# Single-residue replacements in a nanobody designed against a YchJ-like protein

The target was a bacterial YchJ-like middle NTF2-like domain-containing protein.

Target sequence: MSGQRRAGTAEALMRSRFTAFALGDRDHLLASWHPRTRPESLDLDDGLQWYRLDVEEISGGSPFDTTGEVTFTAYYRTGAARGTLHECSRFERYDGRWVYVDGVVS

Starting nanobody (VHH), numbered sequentially: EVQLLESGGGLVQPGGSLRLSCAASGFTILNYYMSWVRQAPGKGPEWVSGIIVAYGIIYYADSVKGRFTISRDNSKNTLYLQMNSLRAEDTAVYYCAKSSSYTPSTGDFDYRGQGTLVTVSS

Co-folded model of the target and the binder:
């Protein structure tokens, strides 16, 4: 039985990837990457704790779209320090599923 | 004020190793795509390696794959490049660069440092 839930939208994929970063789930991160942009290596920082995600803007990425963009702020802790990452992430439909392509930070 | 200070360059024989450092101040590297770019005398800049620091996503130019390793220490706000199996064609000034774009191989940098010279010679 295929037990993996597929994201129905770019936003759903982006939220699942945030959870994967927070849990260190490398398999999900690599599997949800567009093969064209998938990195050769992924060196997750064990000292970095992701604890909050605010989705701010969505363009495309619906069940009927083939591309999408999601703009968000992600919140992290490293030791006693806190910070944020603001990104506009791009997504595409690939082989019937949403995949992450790349992003721009600000 | 944004500053990037590269160090660790020097003269080394072919097959040797060097480790470059890039100390960043005025911003946190965690928020950016950080990269190493090199420029040989009389040539244009060549992207070497980059890392999307917050995500730990690493890319290499084909010319350095298997020989160079990019890394960082977020607590020191510092980027590193471990260079092994050095060749004469690796001779260049190496720059650390900060970019808002995650696209690999792009030359579109917000800021770069003054560079550190690596010379690979017999």
């Amino acid at each position: 039985m295929s037990g993996q839930r597929r994201a129905g939208t770019a936003e759903a994929l982006m939220r699942s990837r945030f959870t994967a970063f927070a849990l260190g789930d490398r398999d999900h991160l690599l599997a949800s990457w567009h093969p064209r942009t998938r990195p050769e290596s992924l060196d997750l920082d064990d000292g970095l704790q992701w604890y909050r995600l605010d989705v701010e803007e969505i363009s495309g990425g619906s069940p009927f779209d083939t591309t999408g963009e999601v703009t968000f702020t992600a919140y992290y802790r490293t030791g006693a320090a806190r910070g944020t990452l603001h990104e506009c992430s791009r997504f595409e439909r690939y082989d019937g599923r949403w995949v992450y392509v790349d992003g721009v930070v600000s | 004020e944004v500053q990037l200070l590269e160090s660790g360059g020097g003269l080394v024989q072919p097959g040797g190793s060097l480790r470059l450092s890039c100390a960043a101040s005025g911003f946190t590297i965690l928020n950016y795509y950080m990269s190493w770019v090199r420029q040989a005398p009389g040539k244009g800049p060549e992207w070497v390696s980059g890392i999307i620091v917050a995500y730990g996503i690493i890319y290499y130019a084909d010319s350095v794959k298997g020989r160079f390793t990019i890394s960082r220490d977020n607590s020191k706000n510092t980027l590193y490049l471990q260079m092994n199996s050095l060749r004469a064609e690796d001779t260049a000034v190496y720059y650390c660069a900060k970019s808002s774009s995650y696209t690999p191989s792009t030359g579109d940098f917000d800021y770069r440092g003054q560079g550190t010279l690596v010379t690979v010679s017999s």

All structures and outcomes described here were predicted computationally, and none was verified by experiment.

## N31Y

Per the model, N31Y probably lowered affinity relative to the starting design. In CDR1, N31 had formed a hydrogen bond to target Y76. The variant could not be placed reliably on the target, so its contacts were unknown, although the large, rigid ring may have been hard to accommodate.

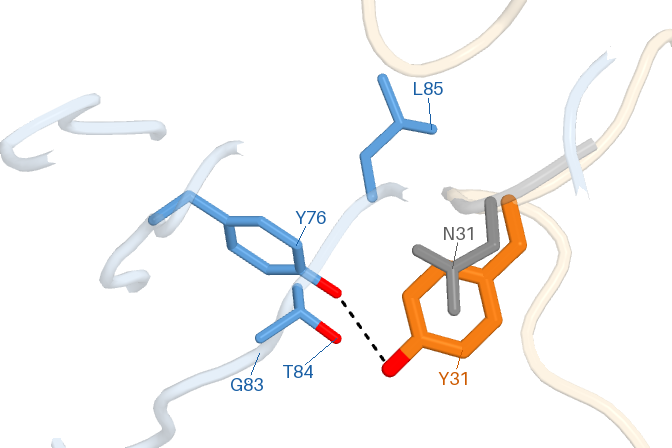
N31Y near target Y76, T84 and L85, with the old side chain in gray, the new one in orange and target residues in blue. Dashes in these pictures mark polar contacts in a single prediction; some don't hold up in repeat predictions, and the text doesn't count them.

## S100N

Given S100N, the binder was expected to bind about as well as before. This CDR3 position kept both its main-chain hydrogen bond and its packing with target V105, and the amide added no new interaction. Serine was retained.

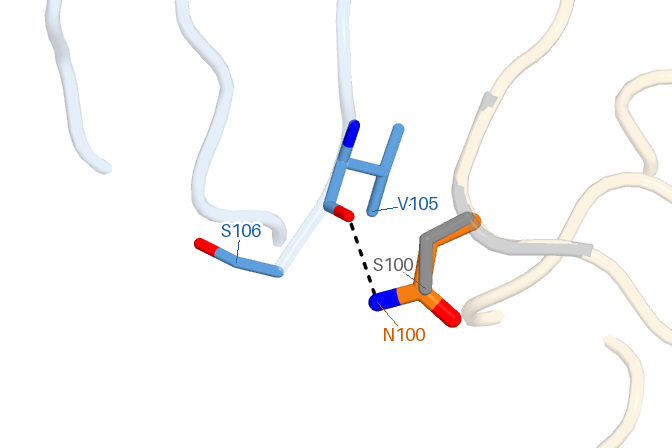
S100N beside target V105 and S106.

## S100T

The S100T variant was predicted to be about as tight a binder as the starting design and was not adopted. Unlike serine, which bonded to and rested against target V105, the β-branched threonine made no persistent contact. The contacts did not explain why this loss was tolerated.

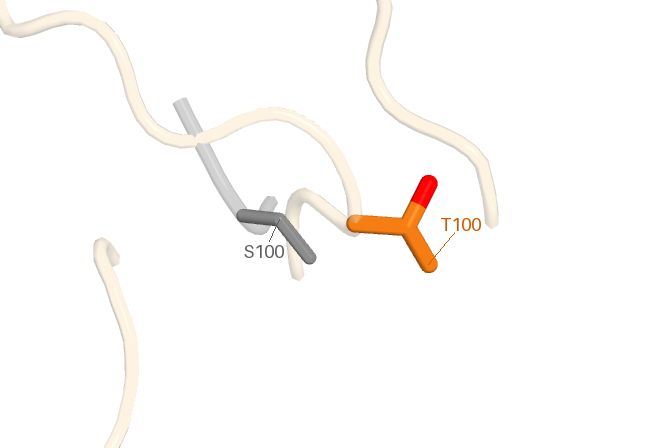
S100T, with the old binder superposed on the new pose and no target residue near enough to draw.

## G56M

Introducing G56M reduced predicted binding. In CDR2, G56 had shared a backbone hydrogen bond with target D43, whereas the variant had no dependable binding geometry. Glycine permits close approaches and backbone angles that other residues disfavor, and either property may have mattered here.

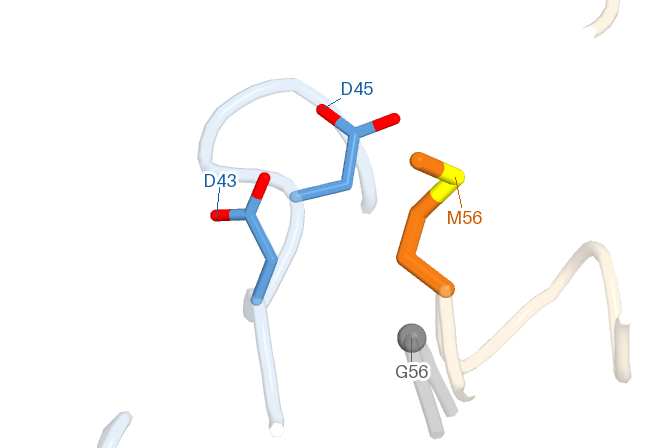
G56M near target D43 and D45.

## Y102F

After Y102F, computed affinity was about the same, and tyrosine was kept. In CDR3, Y102 had lain against target E87, G103 and V105, with a backbone hydrogen bond to G103. Phenylalanine only grazed target D102 and G103. The result suggested that the hydroxyl was dispensable, though the sparse contacts did not account for it.

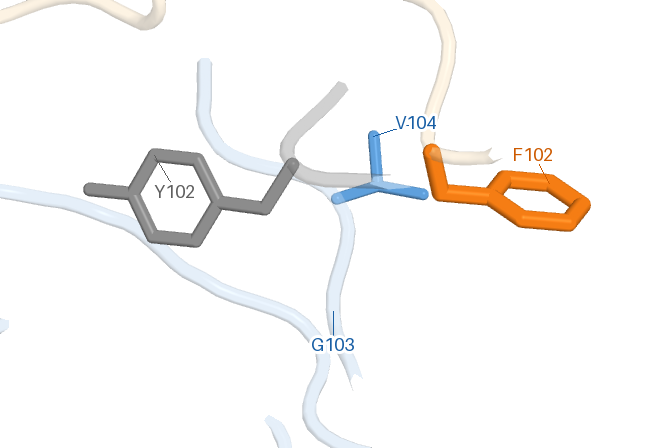
Y102F near target G103 and V104, with the old binder overlaid on the new pose.

## S100Q

According to the model, S100Q probably did not alter affinity. Glutamine preserved the backbone hydrogen bond and packing with target V105, as asparagine had. A longer neutral side chain apparently offered nothing further, and the starting sequence remained the best design so far.

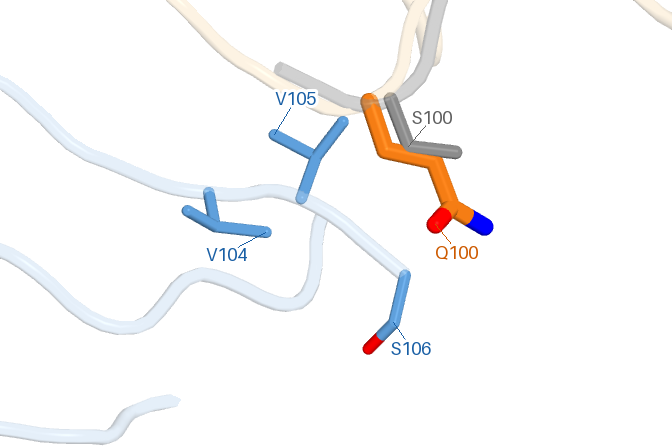
S100Q alongside target V104, V105 and S106.

## G56W

With G56W, the binder was expected to bind the target less well. Glycine had bonded to the backbone of target D43, but the tryptophan variant's position on the target was uncertain. Since both flexible methionine and rigid tryptophan were unfavorable, the site appeared intolerant of large side chains.

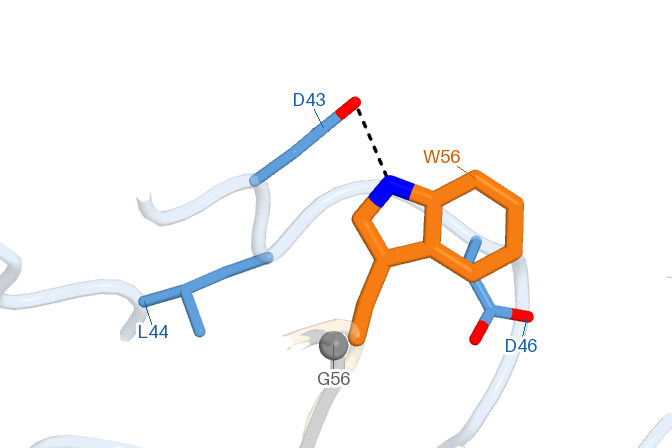
G56W near target D43, L44 and D46.

## A54I

A54I yielded a binder predicted to be tighter than the starting design. In CDR2, alanine had touched only target W50, while isoleucine also reached Y76 and L85. Binder Y32 additionally came to rest against target V105. The larger aliphatic group probably filled a hydrophobic patch that a methyl group left partly uncovered. A54I was carried forward.

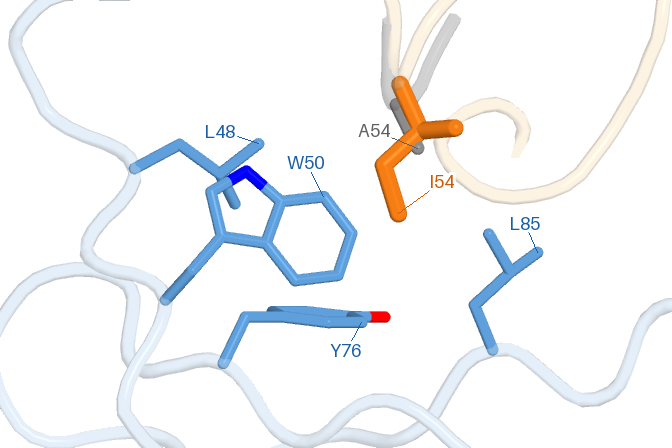
A54I among target L48, W50, Y76 and L85.

## S100E

Introducing S100E into the A54I design lowered modelled binding. The backbone hydrogen bond to target V105 gave way to a marginal contact, and binder Y32 also lost its packing there. Because similarly sized glutamine had been tolerated in the starting design, the negative charge was a likelier cause than length.

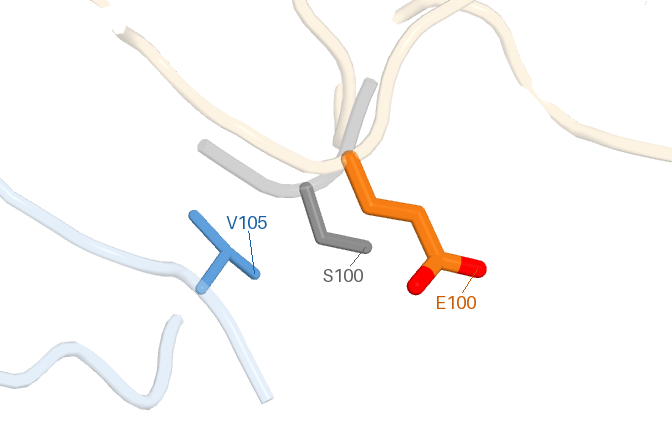
S100E next to target V105.

## I54V

After I54V, predicted affinity was lower than that of the best design so far. Valine still met target W50, Y76 and L85 and also touched L48, while binder Y102 gained a hydrogen bond to target E87. These contacts did not explain the decline, although the shorter side chain may have filled the patch less snugly.

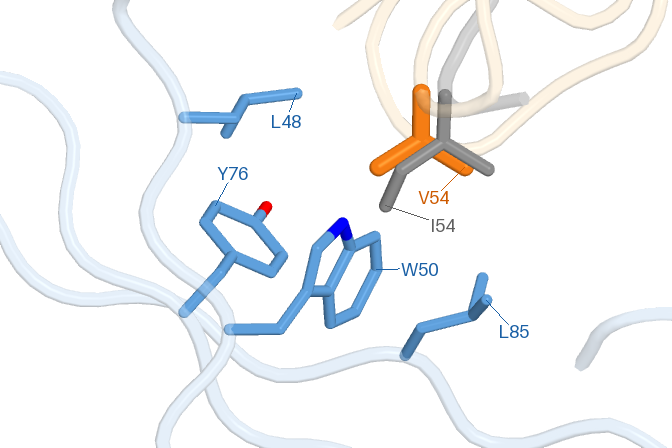
I54V among target L48, W50, Y76 and L85.

## T103G

The model indicated that T103G probably weakened affinity. Binder T103 in CDR3 had formed a hydrogen bond to target D102, and glycine made no lasting contact. Removing a polar partner for the aspartate while making the loop more flexible could have caused the decrease.

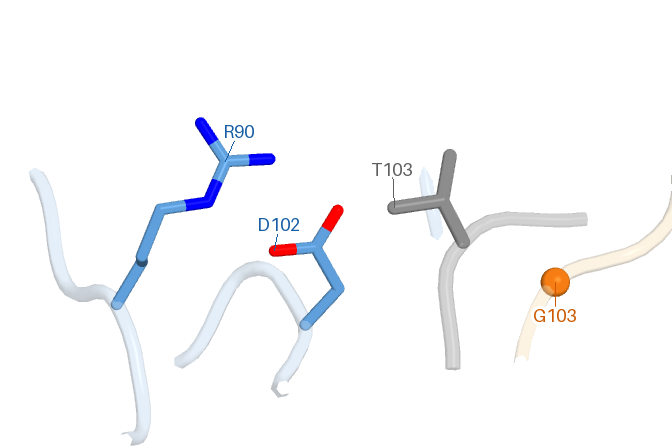
T103G near target R90 and D102.

## N31L

Given N31L, the binder was predicted to bind far better. In the A54I design, N31 had hydrogen-bonded to target Y76 and the T84 backbone while touching L85. Leucine gave up those bonds and packed against Y76 and L85, the patch also contacted by binder I54. Aliphatic packing apparently suited this surface better than a polar amide or the bulkier tyrosine. N31L/A54I became the best design so far.

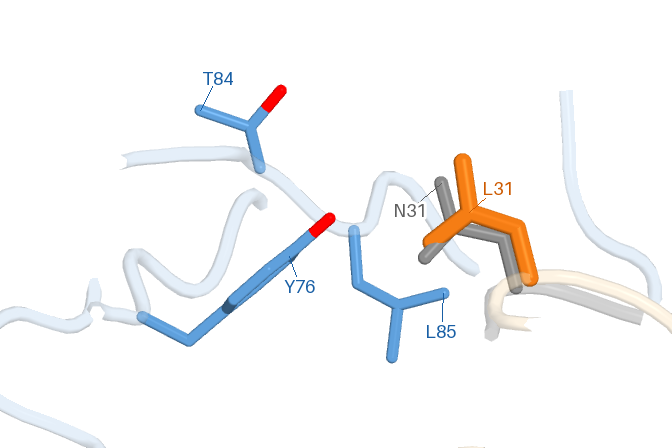
N31L beside target Y76, T84 and L85.

## Y102L

The Y102L variant was modelled as a far looser binder than N31L/A54I. Leucine kept the backbone hydrogen bond to target G103 and the packing with G103 and V105, but no longer reached E87. Given the earlier tolerance of phenylalanine, this site seemed to need a flat aromatic ring more than hydrophobicity alone.

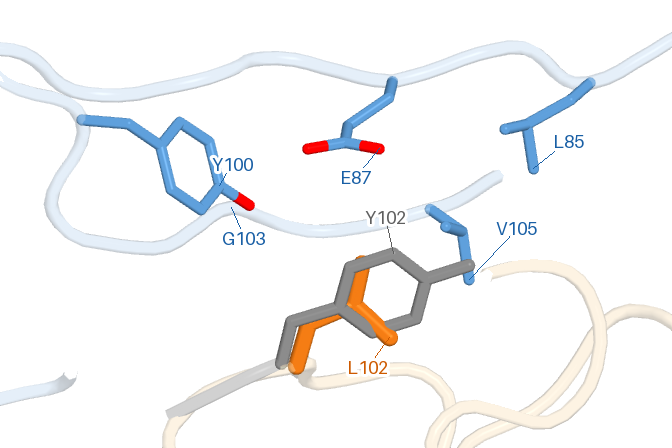
Y102L with target E87, G103 and V105 among its neighbors.

## Y102N

Introducing Y102N sharply reduced predicted binding. Asparagine touched only target V105, losing the interactions with E87 and G103. Packing was also lost between binder L31, Y32 and Y55 and target Y76, V105 and W50, respectively. Exchanging the ring for a small polar group thus appeared to disturb the other CDRs as well.

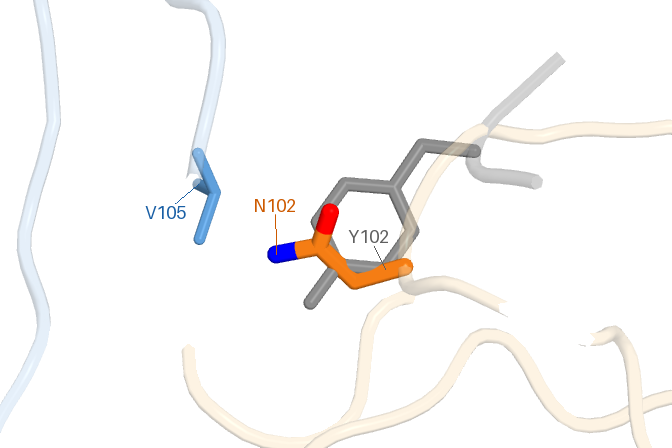
Y102N beside target V105, with the old binder superposed on the new pose.

## P104D

After P104D, computed affinity was much lower. The CDR3 proline had rested on target T37, whereas aspartate found no stable partner. Binder T103 lost its hydrogen bond to target D102, and binder Y55 left target W50. Proline may have held the loop in shape, and an added carboxylate may have been unfavorable near target D102.

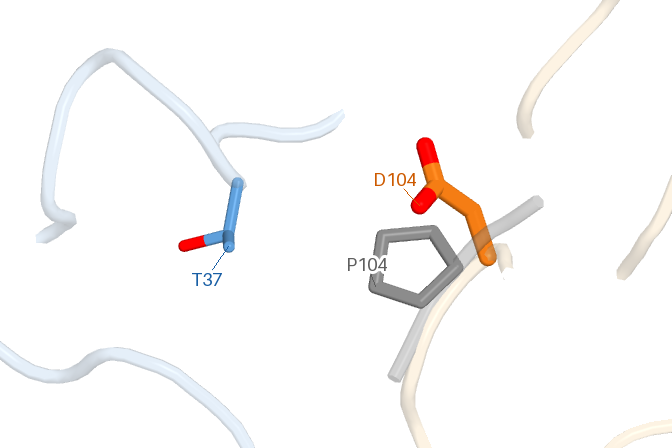
P104D near target T37.

## S101G

Per the model, S101G probably caused a large drop in affinity. Both serine and glycine at this CDR3 position merely brushed target G103. However, binder Y32, T103 and P104 lost their respective interactions with target V105, D102 and T37, although binder Y102 gained a hydrogen bond to target E87. Serine plausibly supported a loop conformation that glycine loosened.

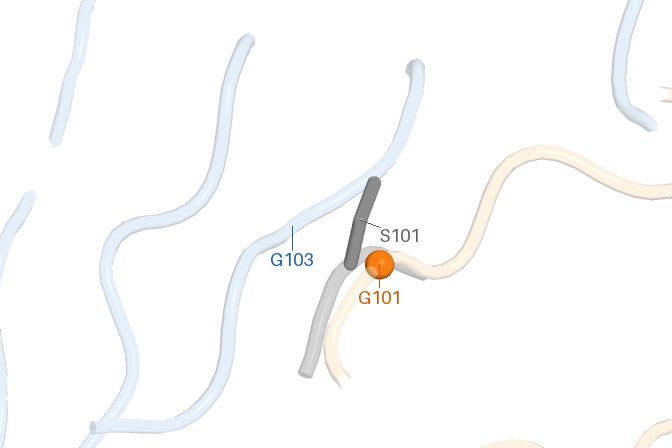
S101G next to target G103.

## Y102R

With Y102R, the binder was expected to bind far worse. Arginine retained only the packing with target V105 and, despite its positive charge, formed no salt bridge with E87. As with asparagine, binder L31, Y32 and Y55 each lost some packing. Length and charge were apparently no substitute for the aromatic ring.

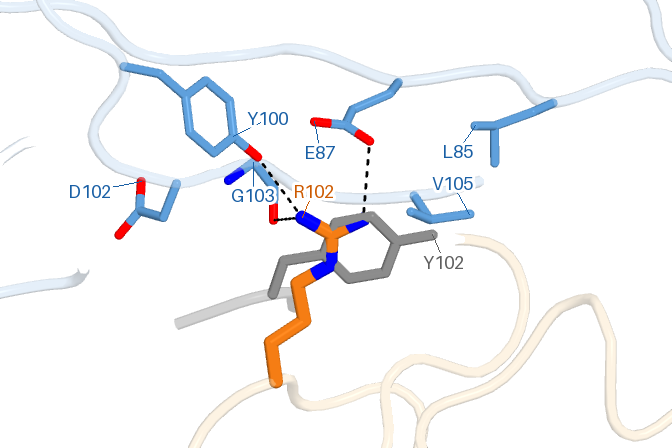
Y102R near target E87, D102, G103 and V105.

## I57A

I57A produced a binder predicted to be far tighter than the best design so far. This CDR2 position contacted target W33 and P39 both before and after the replacement. Nearby, binder Y55 gained packing with target W33 while losing it with W50, and binder Y59 gained packing with target R38. The smaller side chain may have relieved crowding and let the flanking tyrosines settle against the target. I57A was retained.

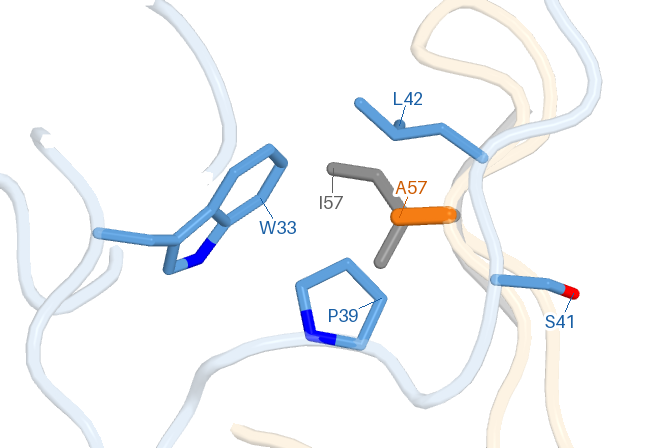
I57A among target W33, P39, S41 and L42.

## N31L/A54I/I57A

The best design overall carried N31L/A54I/I57A. It was predicted to bind far better than the starting nanobody, and its interface was modelled with confidence.

Final sequence: EVQLLESGGGLVQPGGSLRLSCAASGFTILLYYMSWVRQAPGKGPEWVSGIIVIYGAIYYADSVKGRFTISRDNSKNTLYLQMNSLRAEDTAVYYCAKSSSYTPSTGDFDYRGQGTLVTVSS

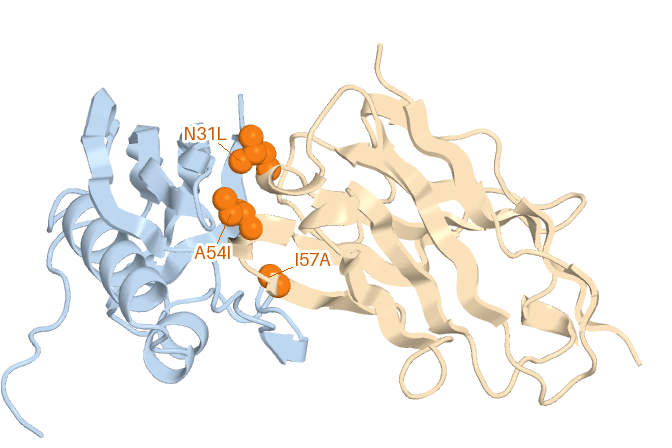
The final complex, with the target in pale blue, the binder in pale orange and the N31L/A54I/I57A side chains as orange spheres.

The predictions favored sizeable aliphatic side chains against the hydrophobic surface formed by target L48, W50, Y76 and L85. Leucine was preferred to asparagine or tyrosine at binder position 31, and isoleucine to alanine or valine at 54. Further along CDR2 they favored small residues, with glycine at 56 bonding to the backbone of target D43 and alanine at 57 facing target W33 and P39.

In CDR3, they favored an aromatic ring at binder position 102, together with S101 and P104, which probably shaped the loop, and T103 as a hydrogen-bond partner for target D102. Binder position 100, which bonded to target V105 through its backbone, tolerated the neutral polar residues tried.

The final interface also included a hydrogen bond from binder Y55 to target E87, backbone pairing of binder I58 with target E40 and S41, packing of binder Y59 along target T37 to P39, and salt bridges from framework K65 and R72 to target E40 and D43, respectively. These binder positions were not varied, so their preferences remained untested. In the binder, the predictions argued against bulk at 56 or 57, acidic residues at 100 or 104, glycine at 101 or 103, and loss of the ring at 102.